Engineer: How does an antibody grip a surface where oily side chains lie among lysines, an arginine and aspartates? It has to cover the nonpolar parts without stranding a charge. That is the problem posed by this type II toxin-antitoxin system RelE family toxin from Shewanella.

The target sequence is: MALSVNWSNSARRQLKAIDTKFKSAILADIDLLSNKQTTGLDICKMMKAKDTFRIRVGDYRIVFVYTRTEPKAIYIEAIGSRGDVYK

The starting antibody Fv is: VH: QVQLVQSGAEVKKPGASVKVSCRASGYSILDYYVSWVRQAPGQGLEWMGWISASTSFTDYSQKLQGRVTMTTDTSTNTVYMELRTLQSDDTAVYYCARQKKPKGPNIPDQGFDVWGQGTTVTVSS VL: DVVMTQSPLSLPVTLGQPASISCRSSQSLVYNKGNNVLNWFQQGPGQSPRRLIYKASNRDSGVPDRFSGSGSGTDFTLKISRVEAEDVGVYYCMQSRHEPFTFGGGTKVEIK

Folding the sequences together gives this model.
């Protein structure tokens, strides 16, 4: 069953500013994540934040929180290029 | 047979809101993006924004920011567009259009391969 | 925003004769080598638009082979090799390379 996806205002603005080519690739990986099809995704757990993960998509990073308690969900916190990975 | 069927014509007063539905059949809205496009009487086509049903991501044209909201209902395979604070220059035919998701990396079709029949919204005092 | 300029605005044609519509964009529509994100639509009188061409030169399913698209970068052309009565209407180019997506002003094709 697909996970619901929620977006921070920051993440929405960040993705809106990204060129269509890379926006499409980012959304494709978020789509796979929401369907729990993670085998091909470059996911890393962020050790200093509870339930927080990062996906690498080309030169971009997607920071998200996975809510394990019901209702299970994904919260997209930030999207940035390699040079902007810090918050 | 892929089809987008929109809700019926609406007559509204300035300041009101309108919510147009776009029901998909023959495919799942989770598999495509949907754009909304409007056409004022005797004029060309204007893109309003788009929604990804699977990721809940939305992006709206700057002209309509703050006034438009797009939502989906996957249980009924339906996309909605709500336009608030209507003015007379919002009088138009509103179309939903199916927008293909990229296949694999970097193969963008991103055009509108299927269109709804259109919904006439008239804003008059 | 990317400005899409169509010419001519009005195109009266004789049945059976060729027609050609030009579309120019203010920015390159190249996505990658060989791919330009430019679309062509036809809108018949009182109808919703129907897609004819995607990625500059690919005919959509069910579109007759008398329609062809060409061009790259900023200059694009839609050709109808032999105009038929059903081809009347307004033709629009649209770019979906850059947000916001933008349309040309339209070309009205009429039979003389």
């Amino acid at each position: 069953m697909a996970l619901s996806v929620n977006w921070s205002n920051s993440a929405r603005r960040q993705l809106k500013a990204i060129d269509t080519k890379f926006k499409s690739a980012i959304l494709a990986d978020i789509d796979l994540l929401s369907n729990k099809q993670t085998t091909g995704l470059d996911i890393c757990k962020m050790m200093k934040a509870k339930d927080t993960f990062r996906i690498r998509v080309g030169d971009y990073r997607i920071v998200f929180v996975y809510t394990r308690t019901e209702p299970k969900a994904i919260y997209i916190e930030a999207i940035g290029s390699r040079g902007d990975v810090y918050k | 047979q892929v089809q987008l069927v929109q809700s019926g014509a609406e007559v509204k007063k300035p300041g009101a809101s309108v919510k147009v539905s776009c029901r998909a059949s023959g495919y799942s809205i989770l598999d495509y993006y949907v754009s909304w496009v409007r056409q004022a009487p005797g004029q060309g086509l204007e893109w309003m924004g788009w929604i990804s049903a699977s990721t809940s991501f939305t992006d709206y044209s700057q002209k309509l920011q703050g006034r438009v909201t797009m939502t989906t209902d996957t249980s009924t395979n339906t996309v909605y567009m709500e336009l608030r604070t209507l003015q007379s220059d919002d009088t138009a035919v509103y179309y939903c259009a199916r927008q293909k998701k990229p296949k694999g990396p970097n193969i963008p079709d991103q055009g509108f391969d299927v269109w709804g029949q259109g919904t006439t919204v008239t804003v008059s005092s | 925003d990317v400005v899409m300029t169509q010419s001519p605005l009005s195109l009266p044609v004789t049945l059976g004769q060729p027609a050609s519509i030009s579309c120019r964009s203010s920015q390159s529509l190249v996505y990658n080598k060989g791919n330009n994100v430019l679309n062509w639509f036809q809108q018949g009188p009182g109808q919703s638009p129907r897609r004819l061409i995607y990625k500059a030169s690919n005919r959509d399913s069910g579109v007759p082979d008398r329609f062809s698209g060409s061009g790259s970068g900023t200059d694009f052309t839609l050709k109808i090799s032999r105009v038929e009565a059903e081809d009347v209407g307004v033709y629009y180019c649209m770019q979906s390379r850059h947000e916001p997506f933008t349309f040309g002003g339209g070309t009205k094709v009429e039979i003389k």

Analyst: The site is mostly helical, with a strand and a loop alongside. Numbering is sequential along each chain. Every structure and outcome here is a model's prediction, and no binding has been measured. Each variant is compared with the baseline, the best design so far.

Engineer: What does heavy-chain T55Y/F57Y do?

Analyst: In CDR-H2, Thr55 makes a backbone hydrogen bond to target Trp7 and rests against Leu27, Ile30 and Asp31. Phe57 covers target Trp7, Leu15 and Leu27. The variant badly underperforms in silico, with no reliable pose. Crowding is plausible, but neither tyrosine can be singled out.

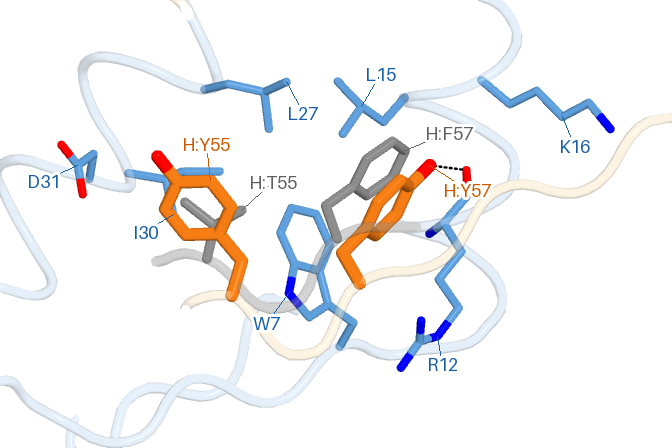
Heavy-chain T55Y/F57Y near Trp7, Leu15, Leu27 and Ile30, with old side chains gray, new ones orange and target residues blue. These views use one predicted model apiece and draw its polar contacts as dashes; a bond that most other predictions lack is treated as absent in the text.

Engineer: And heavy-chain S54F?

Analyst: Ser54 hydrogen-bonds to target Asp31. Phenylalanine underperforms by a wide margin, and the model cannot place the antibody confidently. A bulky ring with no hydroxyl is probably a poor neighbor for that carboxylate.

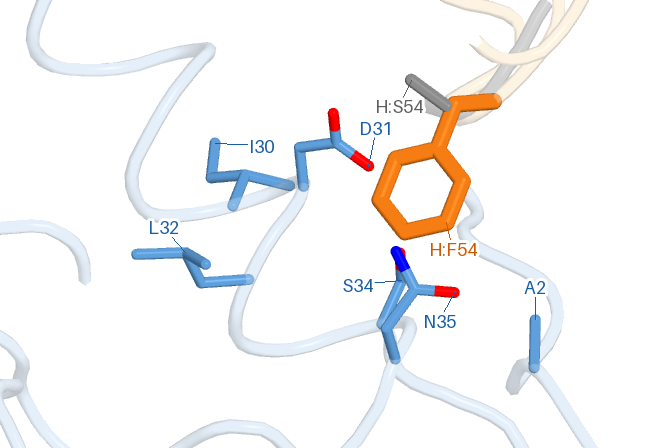
Heavy-chain S54F laid onto the baseline pose, near target Ile30, Asp31 and Ser34.

Engineer: What about heavy-chain N106Y, in CDR-H3?

Analyst: Asn106 only grazes target Lys21. The variant performs about level with the baseline and is not kept. Tyrosine finds no lasting contact, so this position seems peripheral.

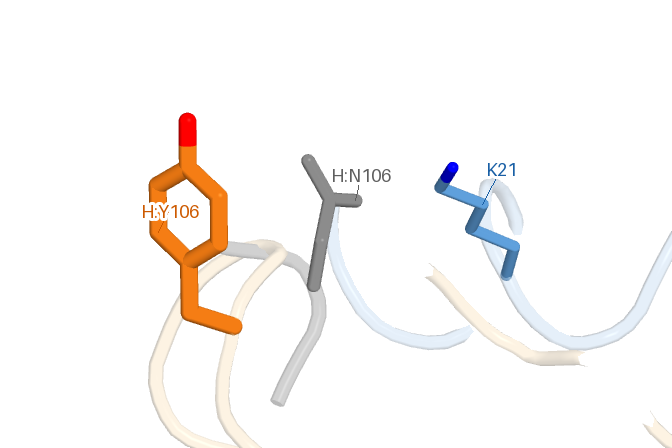
Heavy-chain N106Y with target Lys21.

Engineer: Suppose heavy-chain P102M comes with light-chain R97V?

Analyst: Pro102 lies against target Ser24. Arg97, in CDR-L3, forms a salt bridge with target Asp19 and a backbone hydrogen bond to Thr20. The pair underperforms, and its pose is uncertain. Losing either proline's rigidity or arginine's charge could be responsible.

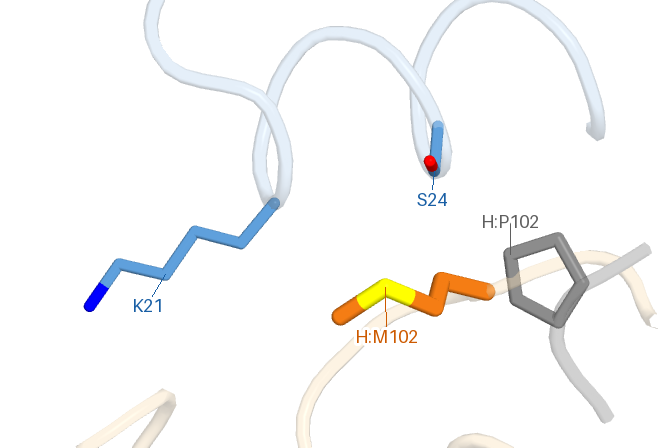
Heavy-chain P102M with target Lys21 and Ser24.

Engineer: How does heavy-chain F57G with light-chain Y31R fare?

Analyst: Phe57 covers the target's tryptophan and leucines, while Tyr31, in CDR-L1, leans on target Lys21. This variant falls far short in silico and yields no trustworthy pose. Glycine removes a nonpolar surface and arginine brings positive charge toward a lysine, so either could hurt.

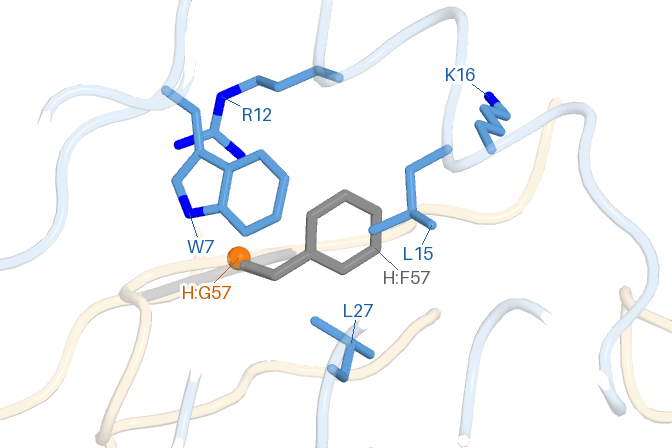
Heavy-chain F57G laid onto the baseline pose, near target Trp7, Leu15 and Leu27.

Engineer: What happens with heavy-chain T55V?

Analyst: Thr55 sits by target Leu27, Ile30 and Asp31, its backbone bonded to Trp7. Valine outperforms it by a large margin and becomes the baseline. It keeps the backbone bond and the packing on Ile30 and Asp31, though both it and heavy-chain Phe57 lose touch with Leu27. Valine has nearly threonine's shape, with a methyl replacing the hydroxyl. Burying a hydroxyl without a good partner costs energy, so a compact, nonpolar group likely suits the spot beside Ile30.

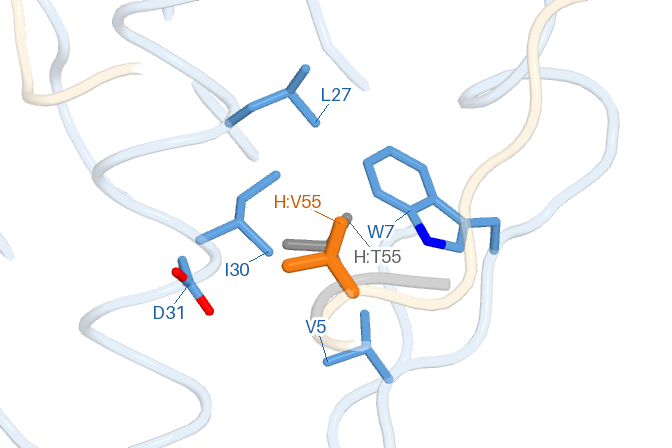
Heavy-chain T55V among target Val5, Trp7, Leu27, Ile30 and Asp31.

Engineer: What comes of heavy-chain K103Y with light-chain S96D?

Analyst: Lys103 brushes target Ala28, and Ser96 brushes target Thr20. Together the mutations underperform severely. Tyr103 has no stable contact, yet Asp96 gains a salt bridge and a backbone hydrogen bond with target Lys21. Heavy-chain Tyr33 also bonds to the target backbone at Ser24 and Ala28, and heavy-chain Trp50 meets Lys23. These gains do not explain the drop.

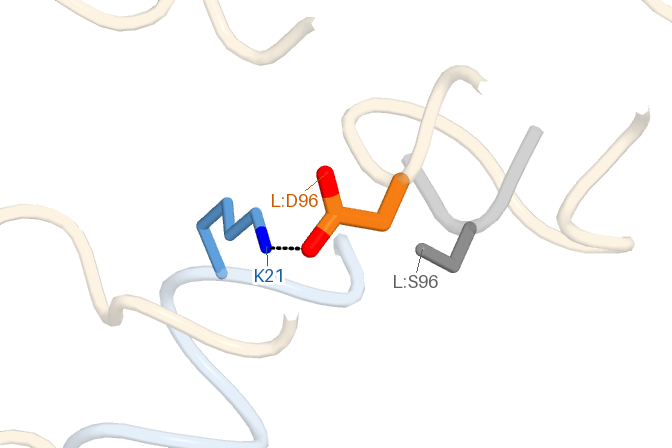
Light-chain S96D with target Lys21.

Engineer: How about heavy-chain F57L?

Analyst: In this baseline, Phe57 lies across target Trp7, Arg12, Leu15 and Lys16. Leucine heavily underperforms, retaining only Trp7. Being hydrophobic appears insufficient: a broad ring can also cover the aliphatic stems of arginine and lysine.

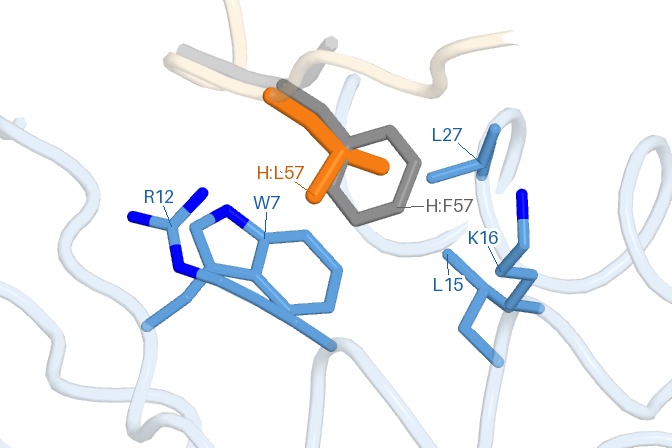
Heavy-chain F57L near target Trp7, Arg12, Leu15, Lys16 and Leu27.

Engineer: And heavy-chain S54G?

Analyst: Ser54 offers its hydroxyl to target Asp31. The glycine variant underperforms, losing that bond and merely skimming target Val5. Since both a larger and a smaller residue do worse, the hydroxyl itself probably matters.

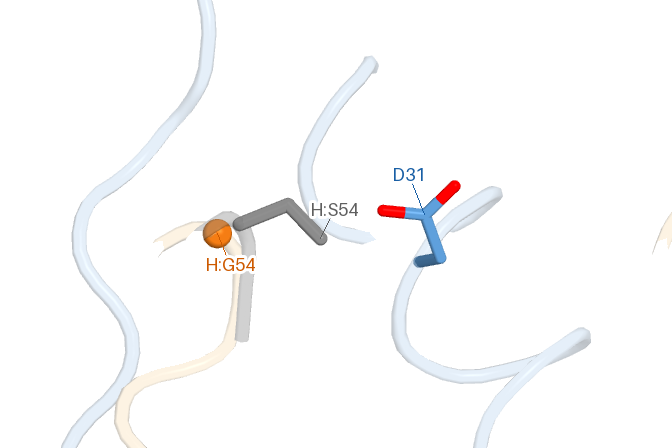
Heavy-chain S54G with target Asp31.

Engineer: What does heavy-chain N106G with light-chain Y31W do?

Analyst: Asn106 has no persistent contact. Tyr31 rests on target Lys21 and shares a backbone hydrogen bond with it. The combination outperforms in silico, and both mutations join the baseline. Trp31 keeps the bond and spreads over target Thr20, Lys21 and Ser24, while Gly106 makes no steady contact. The wider ring is a plausible cause, but glycine may alter the loop, and the credit cannot be divided.

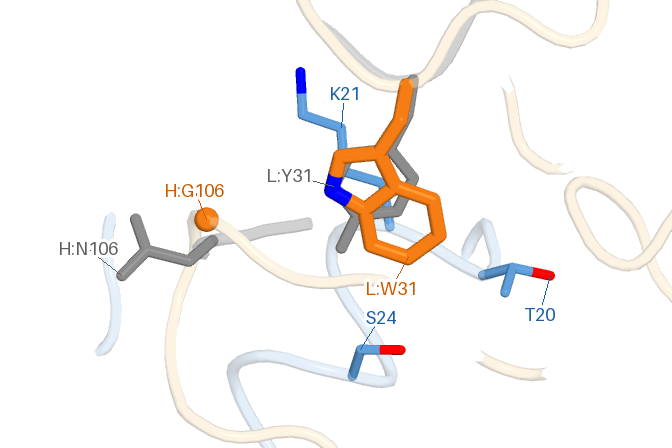
Light-chain Y31W and heavy-chain N106G near target Thr20, Lys21 and Ser24.

Engineer: What of heavy-chain K103S?

Analyst: Lys103 just reaches target Ala28. Performance is essentially unchanged, and the baseline stands. Serine holds no contact, suggesting that the lysine contributes little.

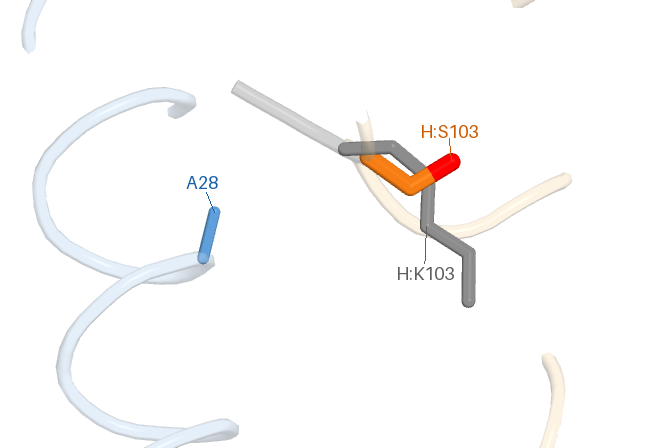
Heavy-chain K103S with target Ala28.

Engineer: And heavy-chain S52L/K101I?

Analyst: Ser52 has no regular target contact, whereas Lys101 forms a salt bridge with target Asp31. The variant underperforms drastically, with no dependable pose. Isoleucine cannot pair with the aspartate, and leucine might crowd CDR-H2.

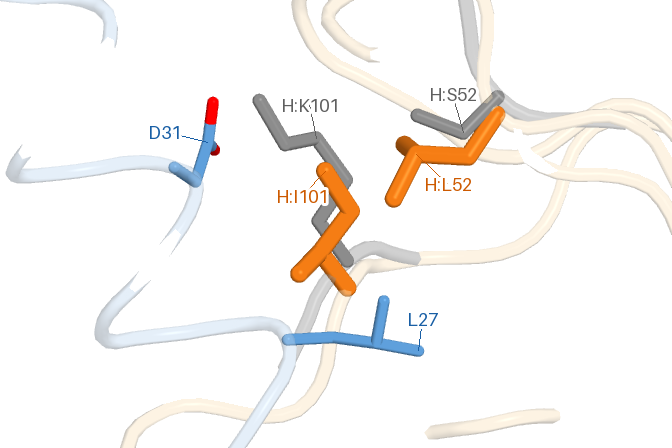
Heavy-chain S52L/K101I laid onto the baseline pose, near target Leu27 and Asp31.

Engineer: What if the pair is heavy-chain K101I/K103Y?

Analyst: That replaces the lysine paired with target Asp31 and the one skirting Ala28. It underperforms. Tyr103 settles against Ala28, but Ile101 has no sustained contact. Both K101I variants lose ground, which points toward the salt bridge, although neither isolates it.

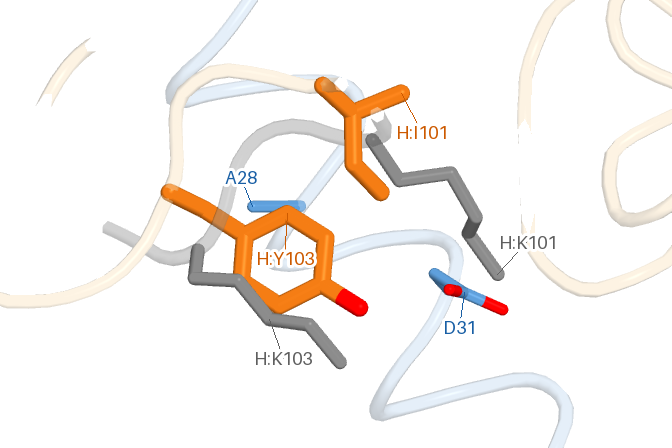
Heavy-chain K101I/K103Y with target Ala28 and Asp31.

Engineer: How does heavy-chain T58Y compare?

Analyst: Thr58 lightly touches target Arg12 and Lys16. Tyrosine roughly ties the baseline and is not adopted. It does lie against Arg12, but that contact apparently adds little.

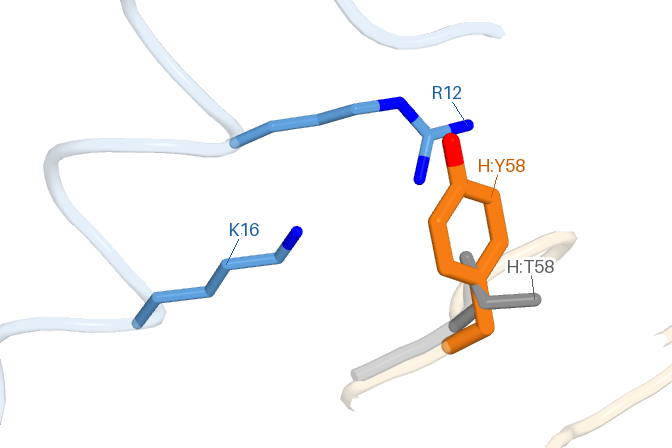
Heavy-chain T58Y with target Arg12 and Lys16.

Engineer: And light-chain H98Y?

Analyst: His98 makes glancing contact with target Asp19 and Thr20. In silico, tyrosine underperforms. Its contacts are just as faint, and heavy-chain Ser56 gains a backbone hydrogen bond to target Arg12, so the interface offers no clear explanation.

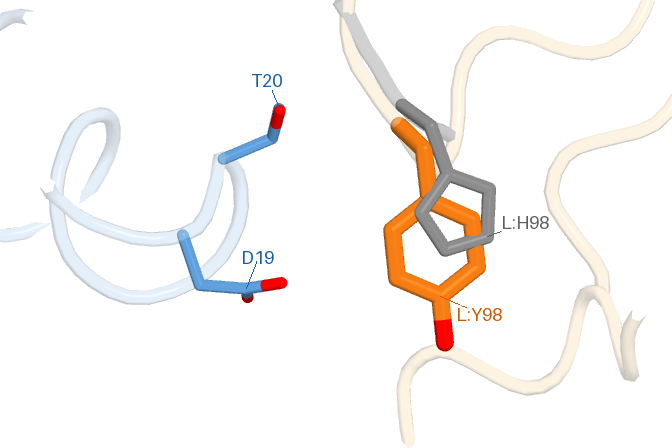
Light-chain H98Y with target Asp19 and Thr20.

Engineer: What does heavy-chain F57L do on the present baseline?

Analyst: Phe57 still spans target Trp7, Arg12, Leu15 and Lys16. Leucine underperforms again, though less steeply, touching Trp7 and Leu27. Heavy-chain Asp59 trades packing on target Lys16 for a salt bridge with it, and heavy-chain Ser56 loses its backbone bond to Trp7. The ring may both cover the patch and position its loop.

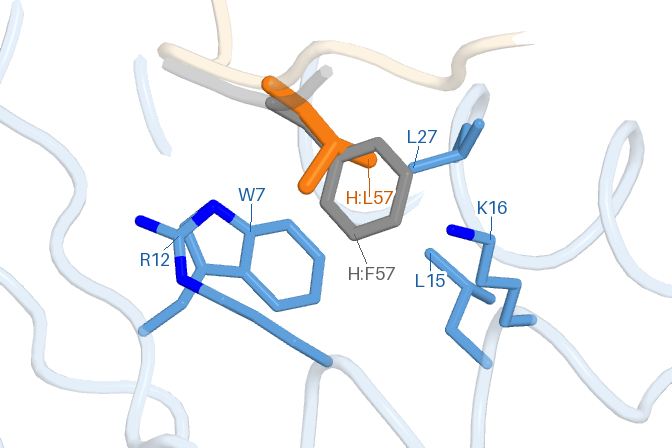
Heavy-chain F57L near target Trp7, Arg12, Leu15, Lys16 and Leu27.

Engineer: What about light-chain E99A?

Analyst: Glu99 has a salt bridge with target Lys23 and a backbone hydrogen bond to Thr20. Alanine underperforms. The Thr20 bond survives, but the salt bridge goes, as does the backbone bond between heavy-chain Ser56 and target Trp7. The negative charge likely matters here.

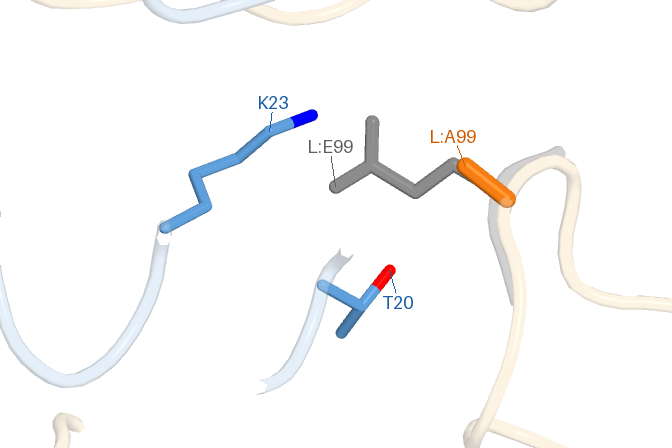
Light-chain E99A with target Thr20 and Lys23.

Engineer: And heavy-chain T58D with light-chain S96D?

Analyst: Thr58 sits at the fringe of target Arg12 and Lys16, and Ser96 at the fringe of Thr20. The variant neither outperforms nor underperforms appreciably, so the baseline stays. Asp58 forms a salt bridge with Arg12, while Asp96 hardly engages Thr20. Heavy-chain Ser56 gains a backbone bond to Arg12, heavy-chain Asp109 bonds to target Ser24, and heavy-chain Asp59 switches its salt bridge from Lys23 to Lys16. The new pairs may only repay the lost one and the cost of shedding water.

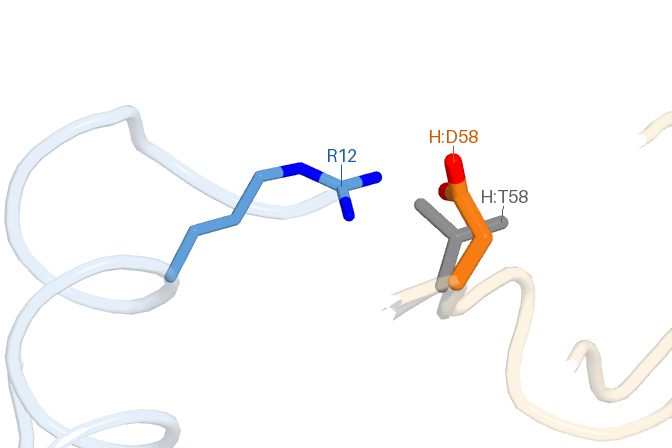
Heavy-chain T58D with target Arg12.

Engineer: Which design comes out best overall?

Analyst: The one carrying heavy-chain T55V/N106G and light-chain Y31W. It far outperforms the start in silico, with a confidently predicted interface.

Its sequence is: VH: QVQLVQSGAEVKKPGASVKVSCRASGYSILDYYVSWVRQAPGQGLEWMGWISASVSFTDYSQKLQGRVTMTTDTSTNTVYMELRTLQSDDTAVYYCARQKKPKGPGIPDQGFDVWGQGTTVTVSS VL: DVVMTQSPLSLPVTLGQPASISCRSSQSLVWNKGNNVLNWFQQGPGQSPRRLIYKASNRDSGVPDRFSGSGSGTDFTLKISRVEAEDVGVYYCMQSRHEPFTFGGGTKVEIK

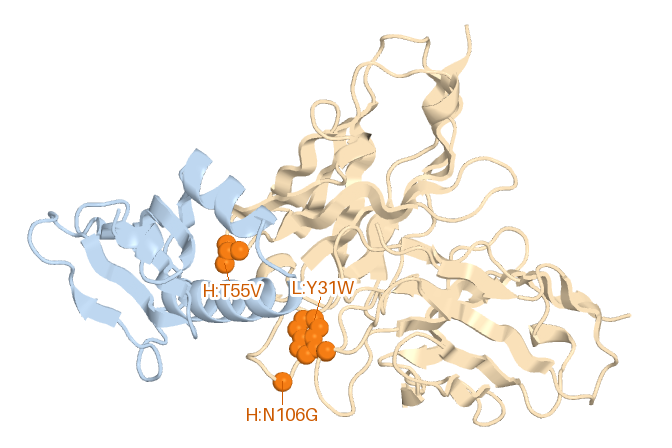
The whole final complex, with the target pale blue, the antibody pale orange and side chains that differ from the start as orange spheres.

Engineer: So what does this target want from a binder?

Analyst: The predictions favor a closely fitted CDR-H2. On the heavy chain, that means compact, nonpolar Val55 beside target Ile30, aromatic Phe57 across Trp7, Arg12, Leu15 and Lys16, and small, polar Ser54 bonded to Asp31. The best design also has heavy-chain Trp50 on target Leu27, Ser56 bonded to the strand at Val5 and Trp7, and Pro102 against Ser24 and Ala28. Light-chain Trp31 covers target Thr20, Lys21 and Ser24, though its benefit is seen only together with heavy-chain Gly106.

Around that packing, the predictions favor keeping opposite charges paired. Light-chain Glu99 with target Lys23 has the most direct support, and heavy-chain Asp59 shares that lysine. Heavy-chain Lys101 with target Asp31 and light-chain Arg97 with target Asp19 look useful, but the evidence comes from paired mutations.

They argue against losing the hydroxyl at heavy-chain 54, shrinking the ring at heavy-chain 57, or placing tyrosine at light-chain 98. Bulk at heavy-chain 52 and 55 is suspect too. Heavy-chain 58, 103 and 106 tolerate some changes, but an extra contact at the rim does not by itself improve predicted binding.